# Side-chain replacements in a nanobody against a Pseudonocardiaceae RidA family protein

A largely helical protein surface poses a particular chemical problem. Small nonpolar side chains lie among charged groups and backbone atoms, so a binder must cover the former while leaving the latter with water or a polar partner. Here that surface belonged to a RidA family protein from Pseudonocardiaceae, and the binder was a nanobody. All structures and effects on binding were computed from modelled interfaces, not measured.

Target sequence: MAIVSAHSFGFEAEKTYGYSQSYRVGDTVHVSGQLAWDADGNFVEGTFADQVERTFANIDRVLAHYGAGREQIVQDFTVVVDLPTWFGEFSALHVAYYGDHRPASTICGVVALAFPGQLVEINAVLALGA

Starting nanobody: QVQLQESGGGLVQAGGSLRLSCAASGRTSKINVMAWFRQTPGKEREFVAAILWKNGFALYADSVKGRLTISRGNAKNTVSLQMNVLKPDDTAVYYCAAYISEGGRTYKYWGQGTQVTVSS

Predicted starting complex, target first:
């Protein structure tokens, strides 16, 4: 029987807009797009690097909930406002985050994200049995 | 656990060149990215370039492509930033950074910075 469970940070927006922070099906976890929010779900303005670092810290928060490491992220998908400006910096931060681990990755440029001043958002898929 | 020392800054005329260097010491075997940033008074530090340590691949801020080149230096655990056709807008403190990913955490180390001043 496969485990099926949703995970919440407790943000009011999760109820209002109808989503979970992650969703586990068996040994696979689908991580909703993380962004530069604080522990209460407020967007934290900052430089591109500040936002990427906070976004990865929030992915680490999801990993911690499952007792997982970054090596168990098998896929990530990144969206960036004004990708040509930020591609070099994001690529460096992405390598710095994963070290020797190389997940299946996509990066796309987008016109806008949910919060004014938001530049980056990352979702992920985890494999817990790996 | 990593110490970074920049050198090569100074005063240069517009159109000139400089070569910055950064030497890493300490626990350097775990460095996976080395980078250059710059900062002008009143602004945030700005990414300039990075080198992926394992394969030597270089990444650049869009604004500096074609003028600045990051590479591994001649000495062990060194990176260089070759800066050509310098403009007054390139005046800044240039910082070396190193990234280490270990134990599920990412650590960032900074050098003390080296001043580059480009006069007209």
């Amino acid at each position: 029987m496969a485990i099926v469970s949703a995970h919440s940070f407790g943000f009011e927006a999760e109820k209002t807009y109808g989503y979970s922070q992650s969703y586990r099906v068996g040994d696979t976890v689908h991580v909703s797009g993380q962004l530069a929010w604080d522990a209460d779900g407020n967007f934290v303005e900052g430089t591109f690097a500040d936002q990427v670092e906070r976004t990865f810290a929030n992915i680490d928060r999801v990993l911690a909930h499952y007792g997982a490491g970054r090596e168990q992220i098998v896929q990530d998908f990144t969206v960036v406002v004004d990708l040509p400006t930020w591609f070099g910096e994001f690529s460096a931060l992405h390598v710095a985050y994963y070290g020797d681990h190389r997940p299946a990755s996509t990066i796309c440029g987008v016109v806008a994200l949910a919060f004014p001043g938001q530049l980056v958002e990352i979702n992920a898929v985890l494999a817990l049995g790996a | 656990q990593v110490q970074l020392q920049e050198s090569g800054g100074g005063l240069v005329q517009a159109g000139g060149s400089l070569r910055l260097s950064c030497a890493a010491s300490g626990r350097t075997s775990k460095i996976n990215v080395m980078a250059w940033f710059r900062q002008t008074p009143g602004k945030e530090r700005e990414f300039v370039a990075a080198i992926l340590w394992k394969n030597g691949f270089a990444l650049y801020a869009d604004s500096v492509k074609g003028r600045l080149t990051i590479s591994r230096g001649n000495a062990k655990n060194t990176v260089s930033l070759q800066m050509n056709v310098l403009k007054p807008d390139d005046t800044a403190v240039y910082y070396c950074a190193a990234y280490i990913s270990e134990g599920g955490r990412t650590y960032k180390y900074w050098g003390q910075g080296t001043q580059v001043t480009v006069s007209s």

Numbering runs sequentially along each chain, without an antibody scheme. Each step altered the nanobody and was compared with the baseline, the best design up to that point.

In the starting model, binder Val33, Leu52 and Tyr99 covered a nonpolar patch formed by target Leu93, Val95 and Ala96. Binder Phe47 and Leu59 lay against the preceding stretch of helix, while Lys54 and Lys108 formed salt bridges with target Asp100 and Glu53, respectively.

## Phe57→Ile + Ser101→Tyr

This pair was expected to enhance affinity and became the baseline. In CDR3, Ser101 had hydrogen-bonded to the backbone of target Tyr97, whereas the larger tyrosine lay across target Arg70, Tyr97, Tyr98 and Gly99. Binder Asn32 and Thr106 also gained hydrogen bonds to the backbone of target Val95 and Ala96, respectively. CDR2 position 57 made no persistent contact in either form. Coverage by the ring was a plausible source of the gain, although the replacements were not separated.

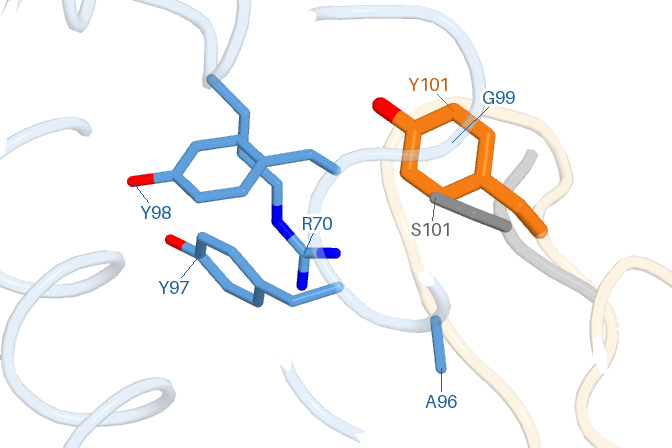
Ser101→Tyr near target Arg70 and Ala96 to Gly99, with the old side chain gray, the new one orange and target residues blue. Dashes in these pictures mark polar contacts in a single prediction; the discussion ignores those that don't recur across predictions.

## Val33→Leu + Gly104→Ala

Predicted affinity fell sharply, and the pair was discarded. Val33 in CDR1 had rested against target Val95 and Ala96, while Gly104 in CDR3 had only grazed target Arg70. The variant could not be placed reliably on the target. Leucine may have crowded the helix, or alanine may have restricted a loop shape that glycine allowed.

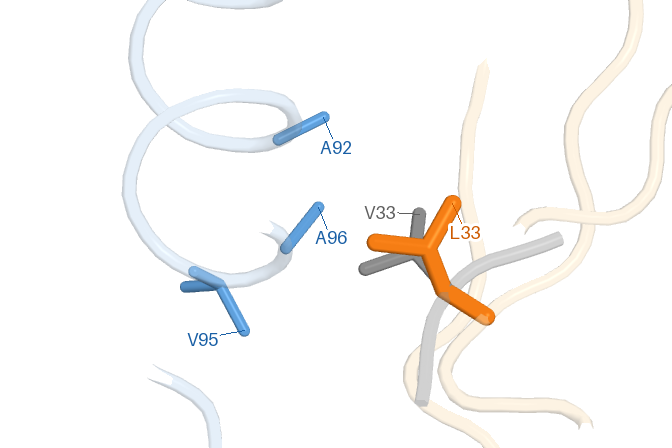
Val33→Leu beside target Ala92, Val95 and Ala96.

## Thr106→Ser

Alone, this replacement was expected to reduce affinity greatly. Thr106 in CDR3 had hydrogen-bonded to target Arg70 and the backbone of Ala96, and also made nonpolar contact with Ala96. No dependable binding arrangement emerged with serine. Since serine retains the hydroxyl, the missing methyl group probably mattered, both covering the alanine and orienting the hydrogen bonds.

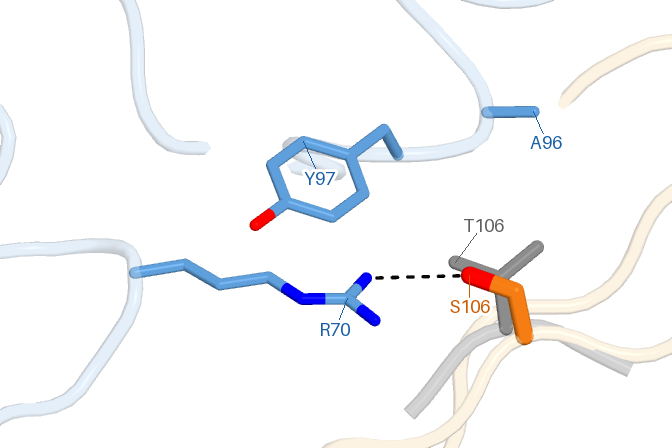
Thr106→Ser with target Arg70, Ala96 and Tyr97.

## Leu52→Ile + Ile100→Val

These conservative replacements were expected to enhance affinity, and both entered the baseline. CDR2 position 52 touched target Val95 before and after, while binder position 100 in CDR3 had no lasting contact. Isoleucine branches closer to the backbone than leucine and might have fitted better, but the unchanged contacts did not explain the gain.

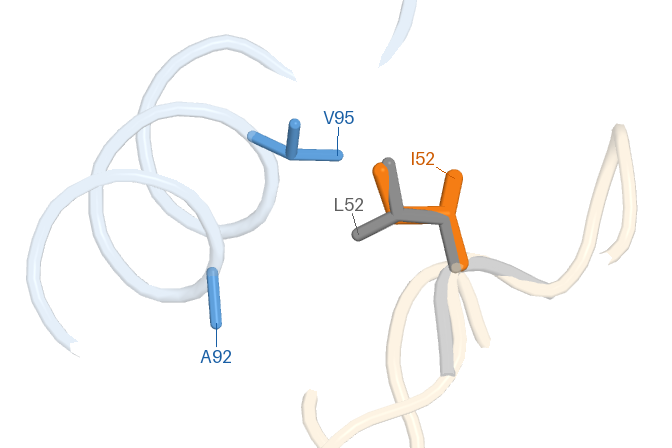
Leu52→Ile next to target Ala92 and Val95.

## Ile52→Asn + Arg105→Lys

A large reduction in affinity was predicted for this pair. Asn52 still met target Val95, but placed a polar amide against a side chain unable to hydrogen-bond. CDR3 position 105 remained marginal to target Arg70. Binder Asn32 gained a bond to the target Ala96 backbone and Phe47 reached Ala92, but Leu59 lost target Gly88 and Tyr101 lost Tyr97 and Tyr98. A polarity mismatch may have shifted the interface, though a contribution from Lys105 could not be excluded.

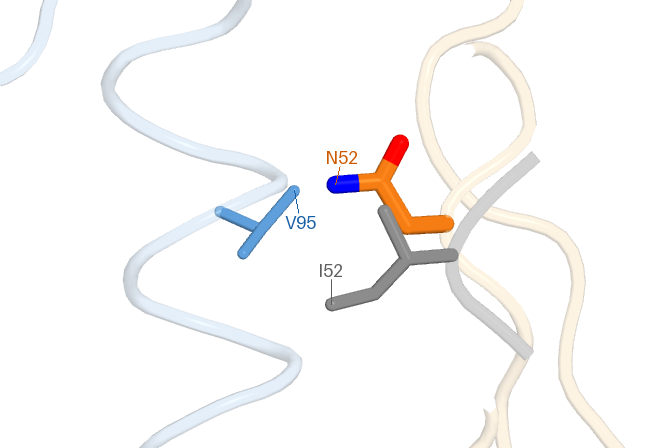
Ile52→Asn opposite target Val95.

## Ile57→Lys + Tyr101→Ser

Together these were expected to reduce affinity substantially. In the current baseline, Tyr101 covered target Tyr97, Tyr98 and Gly99 and hydrogen-bonded to Glu71. Serine offered only a bond to the target Ala96 backbone, and Lys57 found no stable partner. New bonds from binder Asn32 to that same backbone and from the Gly104 backbone to target Arg70 apparently could not compensate.

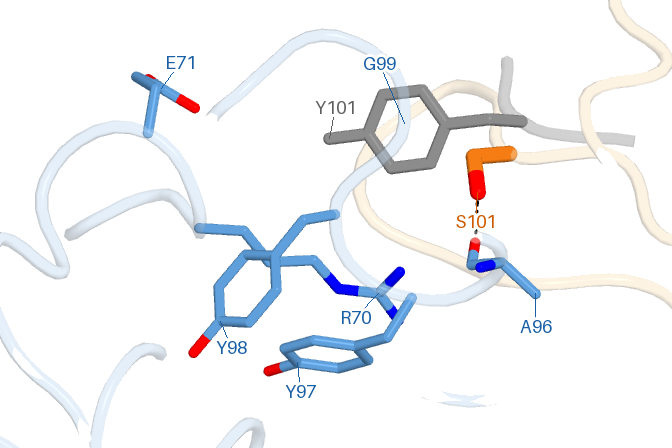
Tyr101→Ser among target Arg70, Glu71 and Ala96 to Gly99.

## Tyr101→Lys

Lysine at this position was predicted to cause a steep loss of affinity. It still lay along target Tyr97 and Tyr98, but the Gly99 contact and Glu71 hydrogen bond disappeared. Binder Asn32 and Gly104 gained the same bonds as in the preceding step. This isolated replacement suggested that a flexible, charged chain was a poor substitute for a broad, rigid ring.

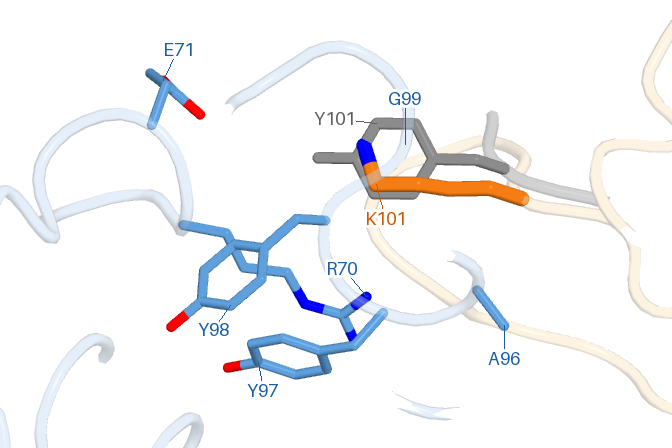
Tyr101→Lys with target Arg70, Glu71 and Ala96 to Gly99.

## Tyr99→Met

Expected affinity dropped greatly with methionine. Like the tyrosine it replaced in CDR3, it contacted target Leu93 and Ala96, so the identity of its partners did not account for the loss. The ring may have filled this space more completely or braced the loop.

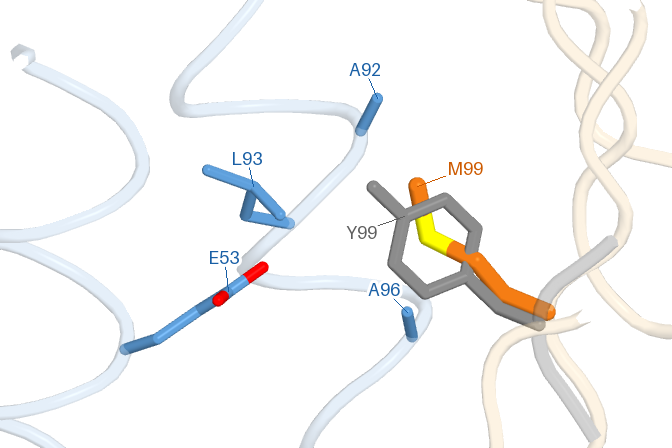
Tyr99→Met near target Glu53, Ala92, Leu93 and Ala96.

## Ile52→Trp + Tyr101→Gly

This combination was expected to reduce affinity severely, and its position on the target was uncertain. Tryptophan added considerable bulk where isoleucine had met target Val95. Glycine removed the side chain that had reached target Glu71 and Tyr97 to Gly99. Either crowding or lost coverage could have been responsible.

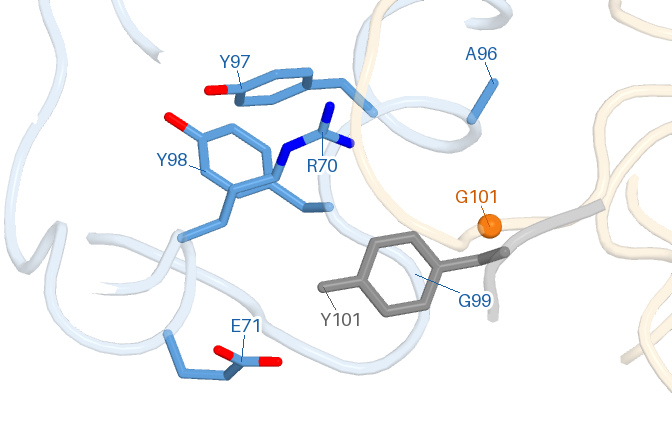
Tyr101→Gly, laid onto the earlier design's pose, with target Arg70, Glu71 and Ala96 to Gly99.

## Tyr99→Ser + Tyr101→Leu

The prediction was for much lower affinity, with no trustworthy model of the complex. Both rings were removed, one from target Leu93 and Ala96 and the other from Tyr97 to Gly99. The smaller side chains presumably left too much of this surface uncovered, although their separate effects were unresolved.

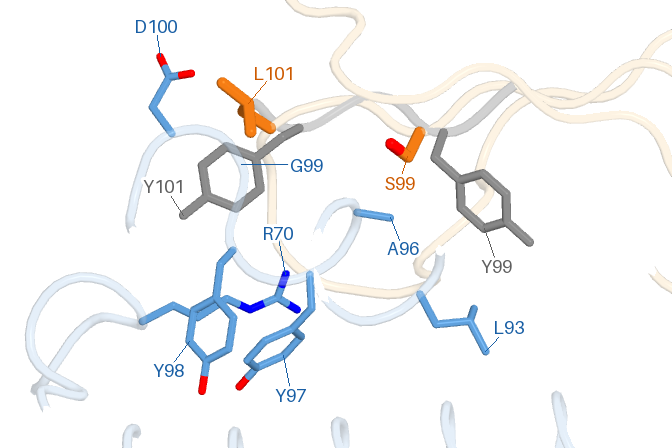
Tyr101→Leu + Tyr99→Ser with target Arg70, Leu93 and Ala96 to Asp100.

## Asn32→Ser + Tyr101→Leu

These replacements were expected to reduce affinity. In CDR1, Ser32 lost the asparagine's hydrogen bond to the target Val95 backbone and merely brushed Ala96. Leu101 made only glancing contact with target Arg70 and Ala96 to Gly99. Although the binder Gly104 backbone gained a bond to Arg70, both new side chains seemed too short to reproduce the earlier fit.

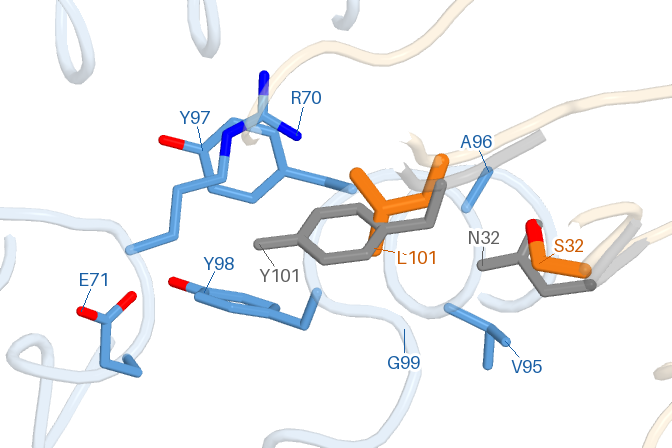
Tyr101→Leu + Asn32→Ser with target Arg70, Glu71 and Val95 to Gly99.

## Asn32→Gln + Lys108→Arg

Despite their chemical similarity to the originals, these residues were expected to reduce affinity greatly. Arg108 in CDR3 preserved the salt bridge to target Glu53. Gln32, however, exchanged the Val95 backbone bond for contact with target Gly99, and binder Tyr101 lost its hold on Tyr97 to Gly99. The longer amide may have displaced the ring, though the arginine was not tested separately.

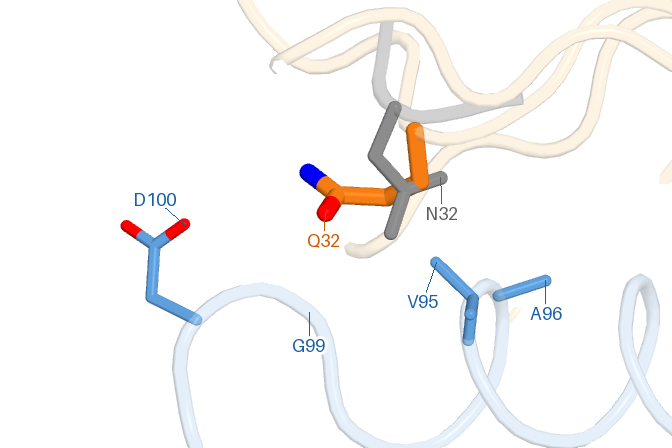
Asn32→Gln beside target Val95, Ala96, Gly99 and Asp100.

## Ala58→Gly

This single replacement was expected to enhance affinity and was carried forward. Neither residue at this CDR2 position engaged the target consistently, so contacts offered no explanation. Glycine's backbone freedom might have helped neighboring binder Leu59 settle against the helix.

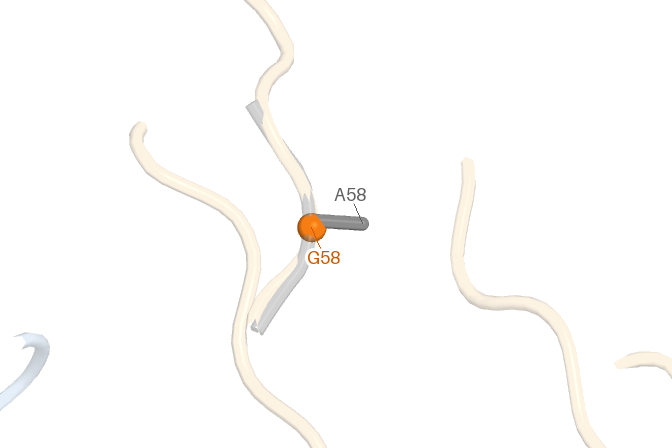
Ala58→Gly, with no target residue close enough to be drawn.

## Ala50→Ile + Tyr101→Phe

A pronounced loss of affinity was predicted, and the variant had no well-defined placement. Ala50 in CDR2 had lightly touched target Ala92, so isoleucine may have been too bulky there. Phenylalanine retained the ring that had covered target Tyr97 to Gly99 but lacked its hydroxyl. Because this baseline no longer showed the Glu71 bond, and position 50 also changed, the step did not establish a need for that hydroxyl.

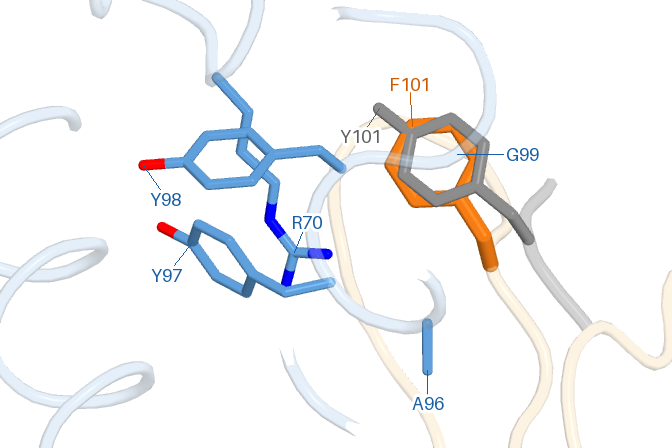
Tyr101→Phe with target Arg70 and Ala96 to Gly99.

## Asn32→Lys + Lys54→Arg

Expected affinity was essentially unchanged, and the baseline was retained. Lys32 gave up the target Val95 backbone bond but contacted Gly99 and formed a salt bridge with Asp100. Arg54 in CDR2 lost that salt bridge and only skimmed target Val95, Gly99 and Arg102. The transfer of the charge pair from one loop to another may explain the even result.

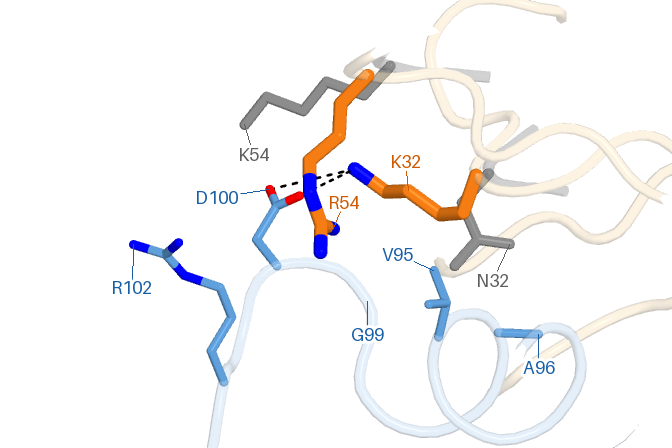
Asn32→Lys + Lys54→Arg with target Val95, Ala96, Gly99, Asp100 and Arg102.

## Ile52→Leu + Tyr101→Leu

Lower affinity was expected from the two leucines. Leu52 maintained contact with target Val95, but Leu101 again sat loosely against target Arg70 and Ala96 to Gly99. Binder Asn32 gained a bond to the Ala96 backbone. The result was consistent with a preference for tyrosine at 101, though position 52 may also have contributed.

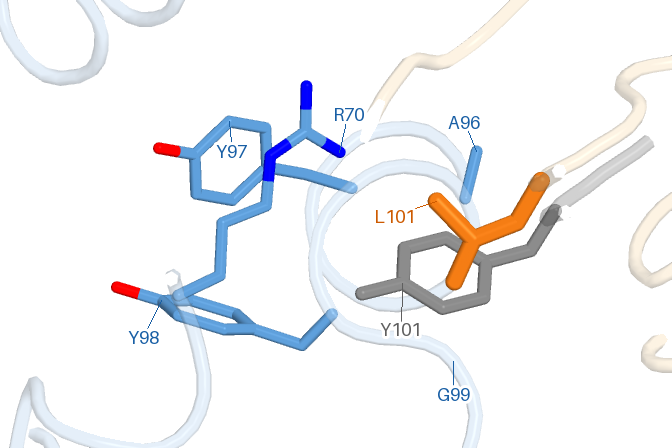
Tyr101→Leu near target Arg70 and Ala96 to Gly99.

## Ile52→Leu + Arg105→Gly

This pair was expected to reduce affinity. Position 52 still met target Val95 and position 105 remained at the fringe of Arg70, leaving no evident cause in the contacts. Every comparison between leucine and isoleucine at 52 had favored the design with isoleucine, but each included another replacement, and here glycine might have loosened CDR3.

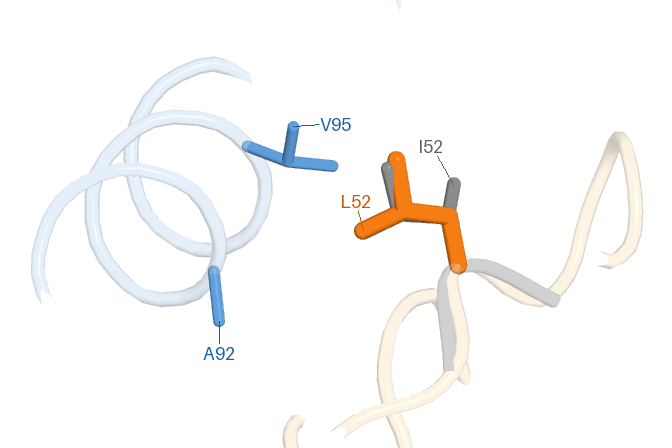
Ile52→Leu beside target Ala92 and Val95.

## The resulting design and the preferences of the site

The best design carried Leu52→Ile + Phe57→Ile + Ala58→Gly + Ile100→Val + Ser101→Tyr. Its interface was modelled with confidence, and its predicted affinity was far higher than that of the starting nanobody.

Final nanobody: QVQLQESGGGLVQAGGSLRLSCAASGRTSKINVMAWFRQTPGKEREFVAAIIWKNGIGLYADSVKGRLTISRGNAKNTVSLQMNVLKPDDTAVYYCAAYVYEGGRTYKYWGQGTQVTVSS

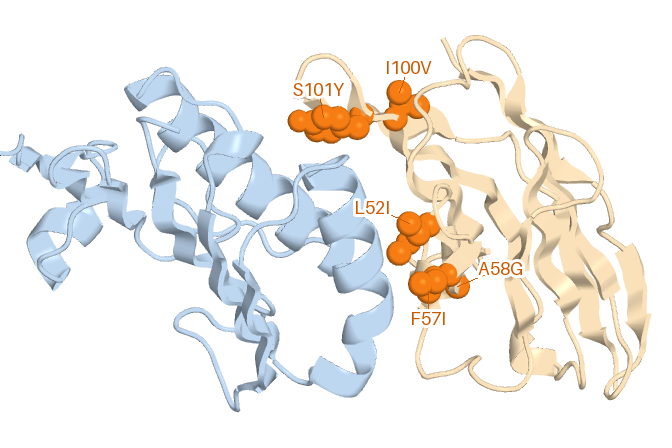
The final complex, with the target pale blue, the binder pale orange and side chains differing from the start as orange spheres.

The predictions favored close coverage of the target helix and its exit into the following loop. The clearest preferences, each supported by a single replacement, were binder Tyr99 over target Leu93 and Ala96, Tyr101 across Tyr97 to Gly99, and Thr106 joining polar contact with Arg70 to a close fit against Ala96. Glycine was also preferred to alanine at binder position 58, outside the contact surface.

Paired replacements gave weaker support for compact, branched hydrocarbons, Val33 and Ile52, against target Val95, and for small residues at binder positions 50 and 104. Binder Asn32 bonded to the Val95 backbone, while Lys54 and Lys108 supplied positive charges to target Asp100 and Glu53, although lysine at 32 could apparently take over the Asp100 pairing. Binder Glu44 met target Thr47, and Phe47 and Leu59 covered Gly88, Glu89, Ser91 and Ala92, but these positions were never varied.

On this evidence, the predictions argued against removing either CDR3 tyrosine ring at the interface, trimming Thr106 to serine, or placing polar or much bulkier side chains against target Val95.